The surface covered by this nanobody, on an ASCH domain-containing protein from Eubacteriales, ran from a short stretch of helix, through a loop, and along the neighbouring β-strands. Any effect on binding described here was predicted by computer, as was every structure, and none was measured.

The target sequence was: MRTVLLSLKPEVFQNVLSGKKIYEHRKVFPDGPVTAYIYISRPVQALAGIMYLRNKKEIIEWEKTYKDDCTALERIDEYLKHHKVAMEIQKFQNTTSVSLDKIKKVFSK

The starting nanobody was: QVQLVESGGGLVQAEGSLRLSCLVSGDSISNYIVGWYRQAPGKQREFVARIDLVGGTDYADSVRGRFTISKDNSKKTLYLQMGSLQPEDTAVYYCRLGFASGYWGQGTQVTVSS

Folding the sequences together gives this model.
């Protein structure tokens, strides 16, 4: 299990909370499950909780899966401008269960 | 292992009511988008209702005002209160937890007679 710190824009985070966002897209992810501490960027500038990510996928492989769906292909091409991989959001744990001491311990060297 | 078990289905007359329950084991339901779906014979599974991570609810237009979704995090249970039932509500009802690859229950049959 790898632990990372990820930043999300407030509007992107709202999509997680409502269930509109079901994948996290990046240039790179570690192999295997990822535990992501989520920081919300300006203007919120706060830690929100822990996002659990699994089932890493190469975004380019979705072109085969959705070869007959032009709308999906256009979205895939847009993601590929800046990203290579996506991970499924498994669950999200609110900040009230994440202490500042735990965060400092996980990310200190 | 997250497991979901529906109950409360059955045969009911039109305009009647039923309450479905979904008991979840293996994790807290507060960490997931939770919801109900249904599948009538020969049709695709369709969305019925959901509760998002901040308690916001959403309903399919066909059930809005007649069905109420709720949950009890301490009992790890999701509910669907179904009122003013009509024959077209006849289906297998499934509970679900998750975002993309979610967890599904086995389903409970609801049959509404005229």
């Amino acid at each position: 299990m790898r632990t990372v710190l990820l930043s999300l824009k407030p509007e992107v985070f709202q999509n997680v909370l409502s269930g509109k966002k079901i994948y996290e897209h990046r240039k790179v992810f570690p192999d295997g499950p990822v535990t992501a501490y989520i920081y919300i960027s300006r203007p919120v500038q706060a830690l929100a909780g822990i996002m659990y990510l699994r089932n890493k996928k190469e975004i380019i492989e979705w072109e085969k899966t959705y070869k007959d769906d032009c709308t999906a292909l256009e979205r895939i091409d847009e993601y590929l401008k800046h990203h290579k991989v996506a991970m499924e959001i498994q669950k999200f744990q609110n900040t009230t269960s994440v202490s500042l001491d735990k965060i400092k311990k996980v990310f200190s060297k | 292992q997250v497991q979901l078990v529906e109950s409360g289905g059955g045969l009911v007359q039109a305009e009647g009511s039923l309450r479905l329950s979904c008991l979840v084991s293996g994790d807290s339901i507060s960490n997931y988008i939770v919801g109900w779906y249904r599948q009538a014979p020969g049709k695709q599974r369709e969305f019925v209702a959901r509760i998002d991570l901040v308690g916001g609810t959403d309903y399919a237009d066909s059930v809005r005002g007649r069905f109420t979704i709720s949950k009890d995090n301490s009992k790890k249970t999701l509910y669907l209160q179904m009122g003013s039932l009509q024959p077209e509500d006849t289906a297998v009802y499934y509970c679900r937890l998750g975002f993309a690859s979610g967890y599904w229950g086995q389903g409970t049959q609801v049959t509404v007679s005229s």

Residues were numbered consecutively along each chain, without an antibody numbering scheme. At the outset, the binder's CDR1 lay along target residues Lys91 to Gln93, and its CDR2 met Leu17 and Ser18 in the target's helix. CDR3 reached across the target's Val16, Ile22 and Tyr23 and the strand from Glu88 to Lys91. Each mutant was built on the current lead, initially this design, and compared with it.

The first mutant combined L53F and V54I in CDR2, and it ranked worse than the starting design. The binder's Leu53 had rested against target Leu17 and Phe92, with a main-chain hydrogen bond to Leu17, which Val54 also touched. With both side chains enlarged, the complex could not be modelled reliably. Crowding against the helix was a possible cause, but neither mutation could be blamed individually.

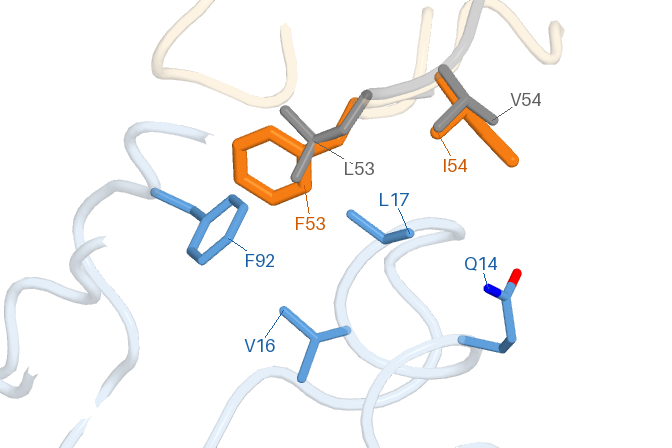
L53F and V54I near target Val16, Leu17 and Phe92, with old side chains in gray, new ones in orange and target residues in blue. Each close-up shows one of several predicted models, with close polar atoms joined by dashes; the description keeps to bonds found in a majority of the models.

A100L, in CDR3, was predicted to weaken binding. The binder's alanine had nestled against target Ile22, Tyr23 and Glu88, whereas the leucine mutant had no dependable placement on the target. A site that accommodated a methyl group may have lacked room for a branched side chain.

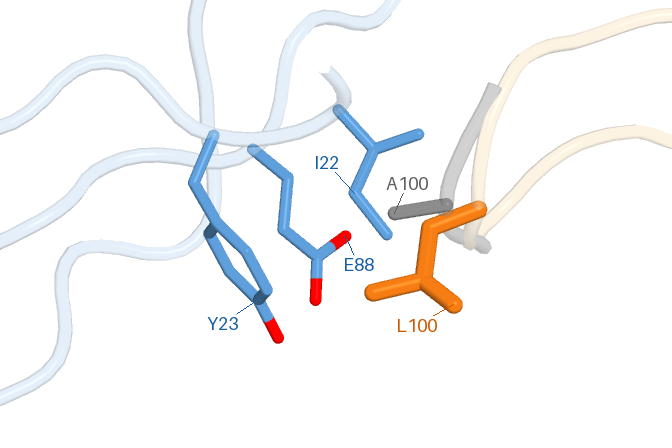
A100L beside target Ile22, Tyr23 and Glu88.

Back in CDR2, V54T scored above the starting design and became the current lead. Threonine leaned on target Leu17 just as valine had, so the contacts did not explain the gain. The two residues have nearly the same shape, and exchanging a methyl for a hydroxyl might have suited a position partly exposed to water.

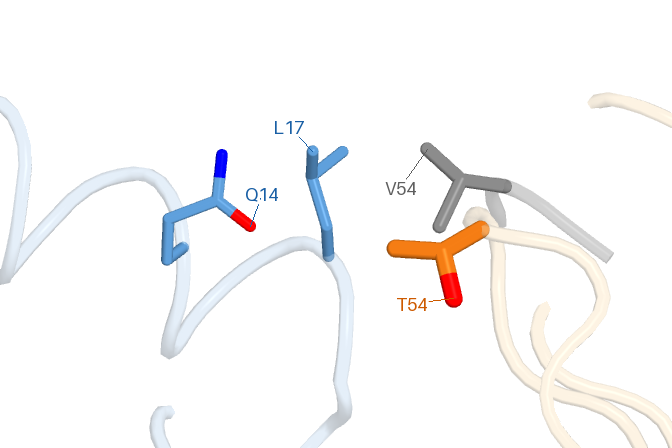
V54T with target Gln14 and Leu17.

With F99W in CDR3, the ranking was essentially unchanged, and the lead kept its phenylalanine. That ring lay among target Val16, Ile22, Ile89, Gln90 and Lys91. Tryptophan retained these neighbours, reached target Phe92 and hydrogen-bonded to the backbone of Val16. Meanwhile, binder Asn31 lost its packing against target Phe92 and binder Ile33 drew away from target Gly19, which may have offset the new interactions.

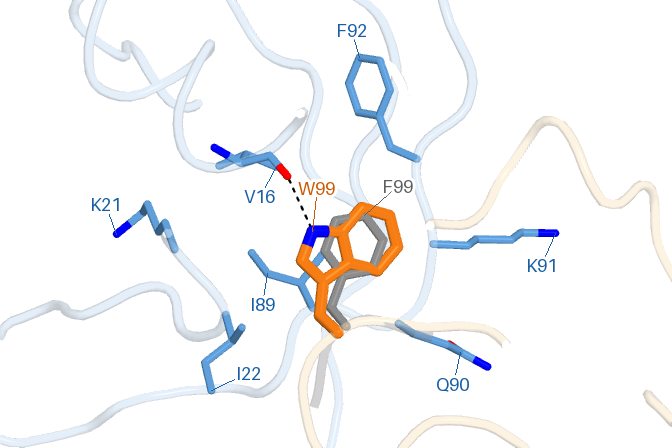
F99W among target Val16, Ile22, Ile89, Gln90, Lys91 and Phe92.

G102D produced a poorer predicted binder. The CDR3 glycine had only grazed target Arg54, and although a carboxylate could in principle pair with that arginine, the aspartate made no consistent contact with the target. Binder Phe99 also lost touch with target Gln90. Glycine permits backbone angles that other residues find costly, so the loop's shape may have depended on it.

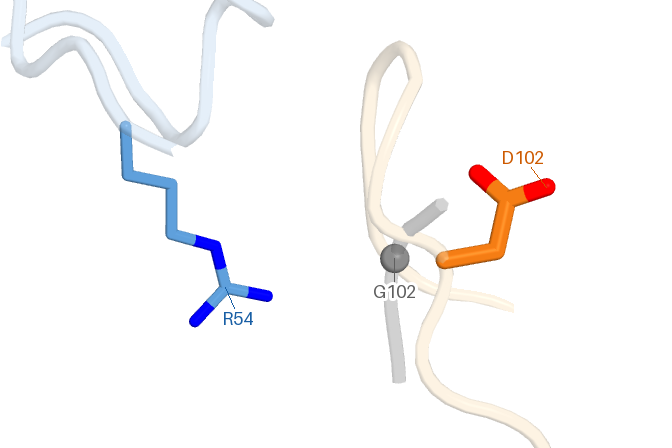
G102D and target Arg54.

One residue further along, Y103S scored level with the current lead and was not adopted. The binder's tyrosine had formed a hydrogen bond with target Gln90, while the much shorter serine had no lasting contact. That bond apparently contributed little, as is common when water can satisfy both partners instead.

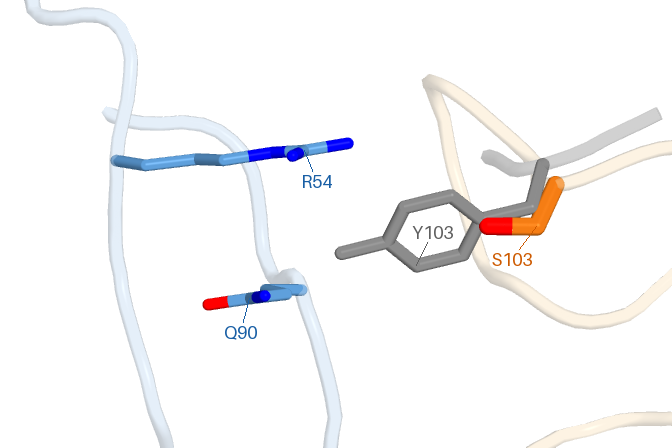
Y103S with target Arg54 and Gln90.

S101Y was predicted to strengthen binding, and it joined V54T in the current lead. The CDR3 serine had offered a hydrogen bond to target Glu88. Tyrosine gave this up but spread against target Arg54, Asn55, Glu88 and Gln90, whose long polar side chains can make a good bed for an aromatic ring. The backbones of binder Ala100 and Tyr101 now hydrogen-bonded to that of target Ile89, and binder Tyr32 came against target Gln90. The ring seemed to help seat CDR3 along the strand.

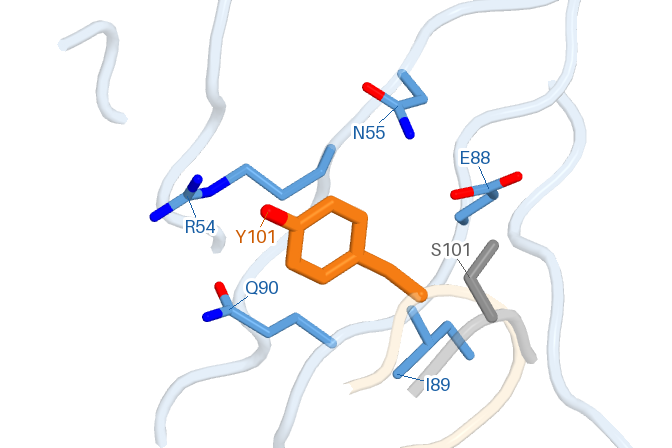
S101Y against target Arg54, Asn55, Glu88, Ile89 and Gln90.

The A100E mutant ranked far lower than this new lead. Glutamate formed a salt bridge with target Lys57 and a hydrogen bond with Tyr23, and both it and binder Tyr101 made hydrogen bonds involving backbone with target Glu88. However, it placed a negative charge close to Glu88 and lost alanine's packing and main-chain bond to target Ile89. Binder Phe99 also left target Val16 and Ile89, and binder Leu53 left target Phe92. The new polar bonds probably could not repay the repulsion and the disturbed hydrophobic packing.

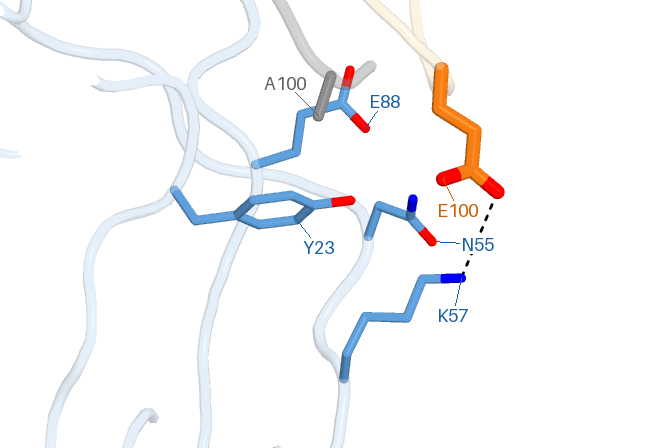
A100E with target Tyr23, Asn55, Lys57 and Glu88, the old binder superimposed on the new pose.

Pairing F99G with Y103F gave a much poorer predicted binder. These mutations removed the ring lying between the target's Val16 and Ile89 and the hydroxyl of the tyrosine that bonded to target Gln90, and no credible docked arrangement emerged. Since serine had been tolerated at binder position 103, losing Phe99 was the likelier cause, though this mutant did not separate the two.

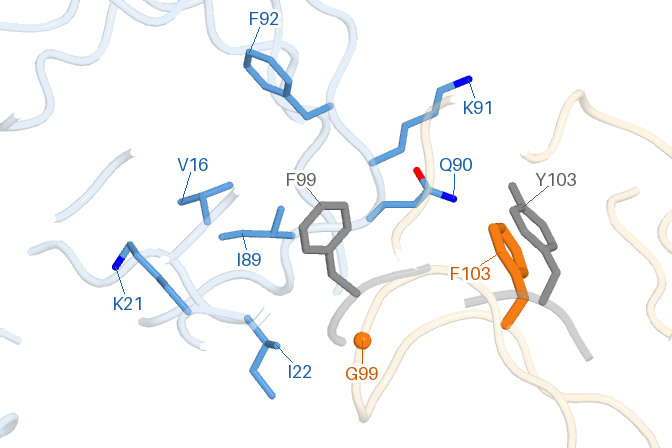
F99G and Y103F with target Val16, Ile22, Ile89, Gln90, Lys91 and Phe92.

F99L together with Y101F scored below the current lead. Leucine touched only target Gly19 and Ile22, giving up phenylalanine's contacts with Val16 and the stretch from Ile89 to Lys91. Binder Phe101 kept the tyrosine's packing partners, but neither it nor Ala100 retained a main-chain bond to target Ile89, and binder Leu53 parted from target Phe92. Leucine may have been too small to bridge helix and strand, although the missing hydroxyl at 101 could also have mattered.

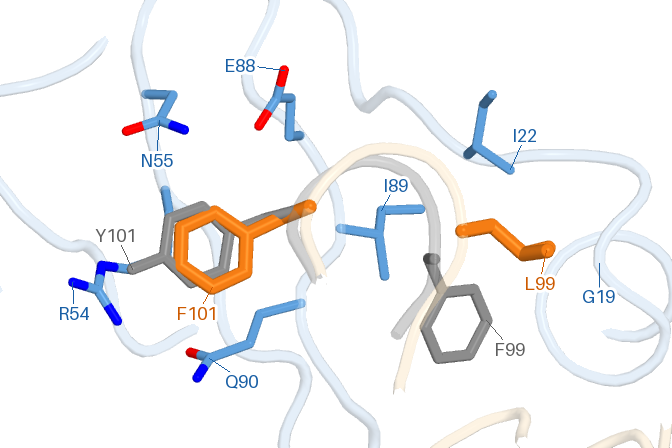
F99L and Y101F with target Gly19, Ile22, Arg54, Glu88, Ile89 and Gln90.

A100N was predicted to weaken binding greatly. Asparagine stayed against target Ile22 and Glu88 and made hydrogen bonds to Tyr23 and Glu88. Yet the main-chain bonds from binder positions 100 and 101 to target Ile89 disappeared, as did the contact between binder Tyr32 and target Gln90. With nonpolar, charged and neutral polar replacements all faring badly, size looked like the shared problem: anything larger than alanine might push the loop away from the strand.

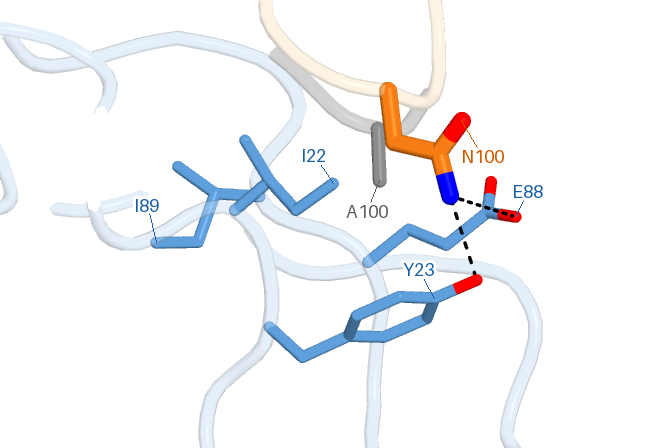
A100N beside target Ile22, Tyr23, Glu88 and Ile89.

The next mutant carried D52N and F99W and ranked higher, so both mutations entered the current lead. In CDR2, asparagine touched target Ser18 as aspartate had, but without the charge. Tryptophan again added packing with target Phe92 and a hydrogen bond to the Val16 backbone, which phenylalanine, lacking a ring NH, could not supply. Binder Asn31 lost its packing on target Phe92, and binder Tyr32 its packing on target Gln90. F99W alone had been neutral before Tyr101 was present, so the gain could have come from D52N, from tryptophan in its new setting, or from both.

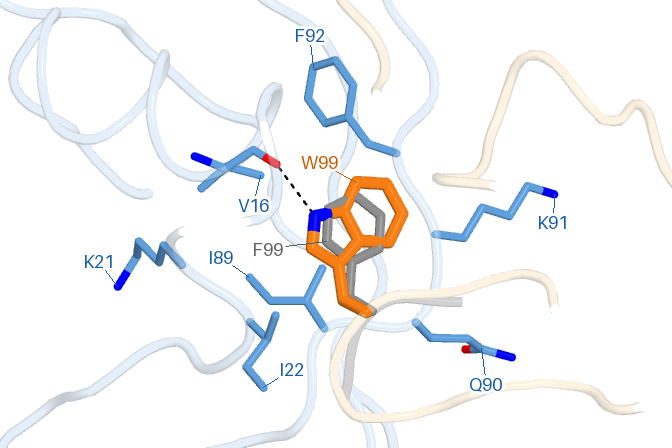
F99W among target Val16, Lys21, Ile22, Ile89, Gln90, Lys91 and Phe92.

In CDR1, the combination of D27Q and N31D ranked worse than the current lead. The binder's Asp27 had formed a salt bridge with target Lys91, which glutamine reduced to a hydrogen bond. Binder Asp31 preserved asparagine's contact with Lys91 and its main-chain bond to target Phe92, and also touched Gln93. The negative charge had in effect moved along the loop without rebuilding the ion pair.

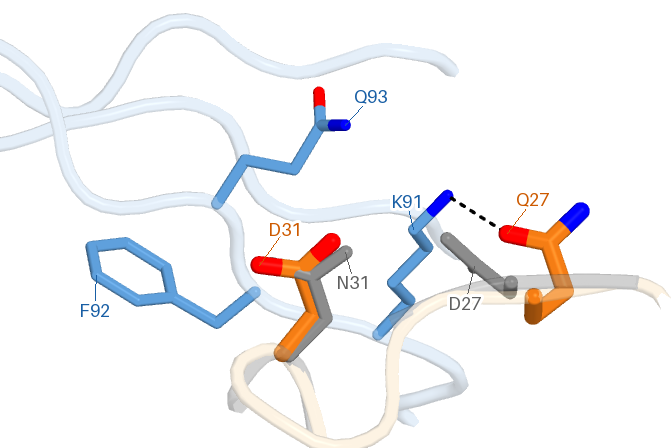
D27Q and N31D alongside target Lys91, Phe92 and Gln93.

On its own, D27Q scored far below the current lead. The salt bridge was gone, and the glutamine scarcely reached target Lys91. This pointed to a real role for the charge at binder position 27. The milder setback of the double mutant suggested that Asp31 had partly compensated, perhaps by keeping a carboxylate near the lysine.

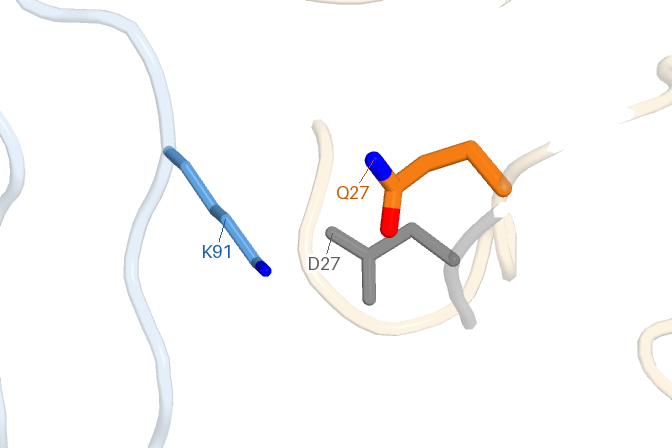
D27Q and target Lys91.

A100P ranked far worse. In the current lead, the binder's alanine lay against target Ile22, Tyr23 and Glu88, and its main-chain hydrogen bond was now with Ile22. The proline mutant could not be positioned on the target with any certainty. Proline is bulkier than alanine, has no backbone NH and restricts the chain's geometry, and any of these could have spoiled so close a fit.

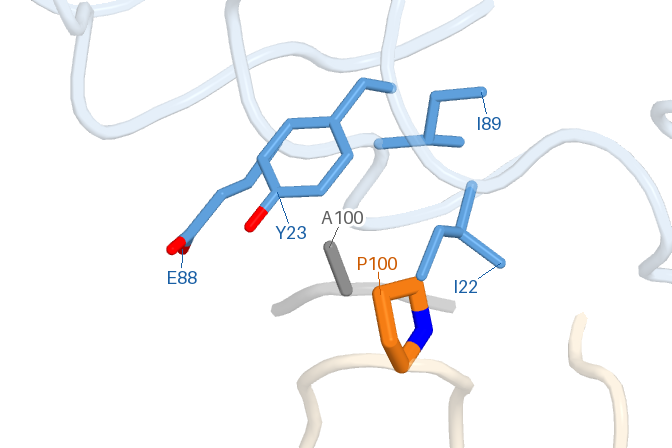
A100P near target Ile22, Tyr23, Glu88 and Ile89, the mutant superimposed on the earlier design's pose.

I33L, in CDR1, left predicted binding about the same, and isoleucine was retained. It had only brushed the target from Val16 to Gly19. Leucine settled against Gly19, and binder Tyr32 regained contact with target Gln90, but these small adjustments apparently counted for little.

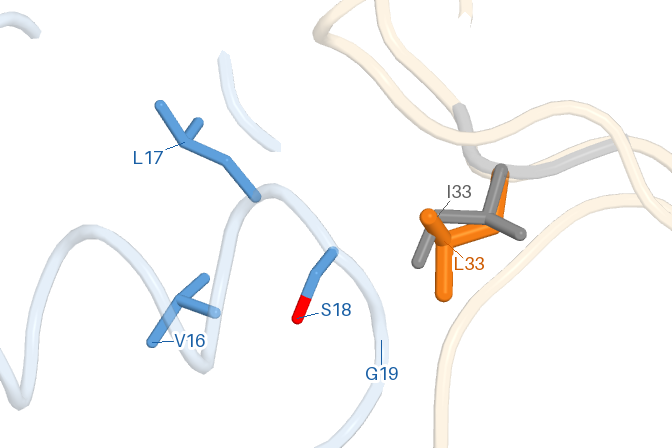
I33L facing target Val16, Leu17, Ser18 and Gly19.

The best design overall was therefore the lead carrying D52N, V54T, F99W and S101Y. It ranked far better than the starting nanobody, and its interface was predicted with confidence.

Its sequence was: QVQLVESGGGLVQAEGSLRLSCLVSGDSISNYIVGWYRQAPGKQREFVARINLTGGTDYADSVRGRFTISKDNSKKTLYLQMGSLQPEDTAVYYCRLGWAYGYWGQGTQVTVSS

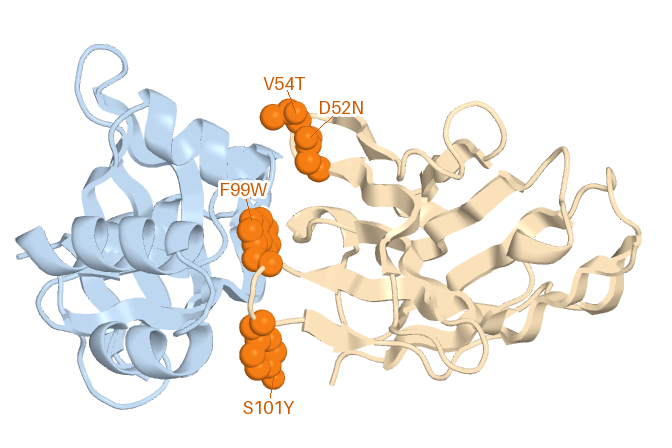
The final complex, with the target in pale blue, the binder in pale orange and the side chains that differ from the start as orange spheres.

Taken together, the predictions favored a CDR3 with a very small residue between two aromatic ones. Binder position 99 suited phenylalanine or tryptophan, spanning target Val16, Ile22 and the strand around Ile89, and mutants that included a smaller residue there ranked lower. Position 100 called for alanine, close against target Ile22, Tyr23 and Glu88, while position 101 preferred tyrosine to serine, lying over target Arg54, Glu88 and Gln90 with its backbone bonded to Ile89. Glycine was preferable to aspartate at 102.

On the flanks, the predictions favored aspartate at binder position 27 to pair with target Lys91. At the target's helix, they favored a CDR2 with asparagine, leucine and threonine at 52 to 54, although only the threonine's benefit was isolated. Binder positions 33 and 103 tolerated the single changes tried there. The things to avoid were neutralizing Asp27, enlarging 53 and 54 together, and putting bulk, charge or proline at 100, where even new side-chain hydrogen bonds did not make up for a poorer fit along the target's strand.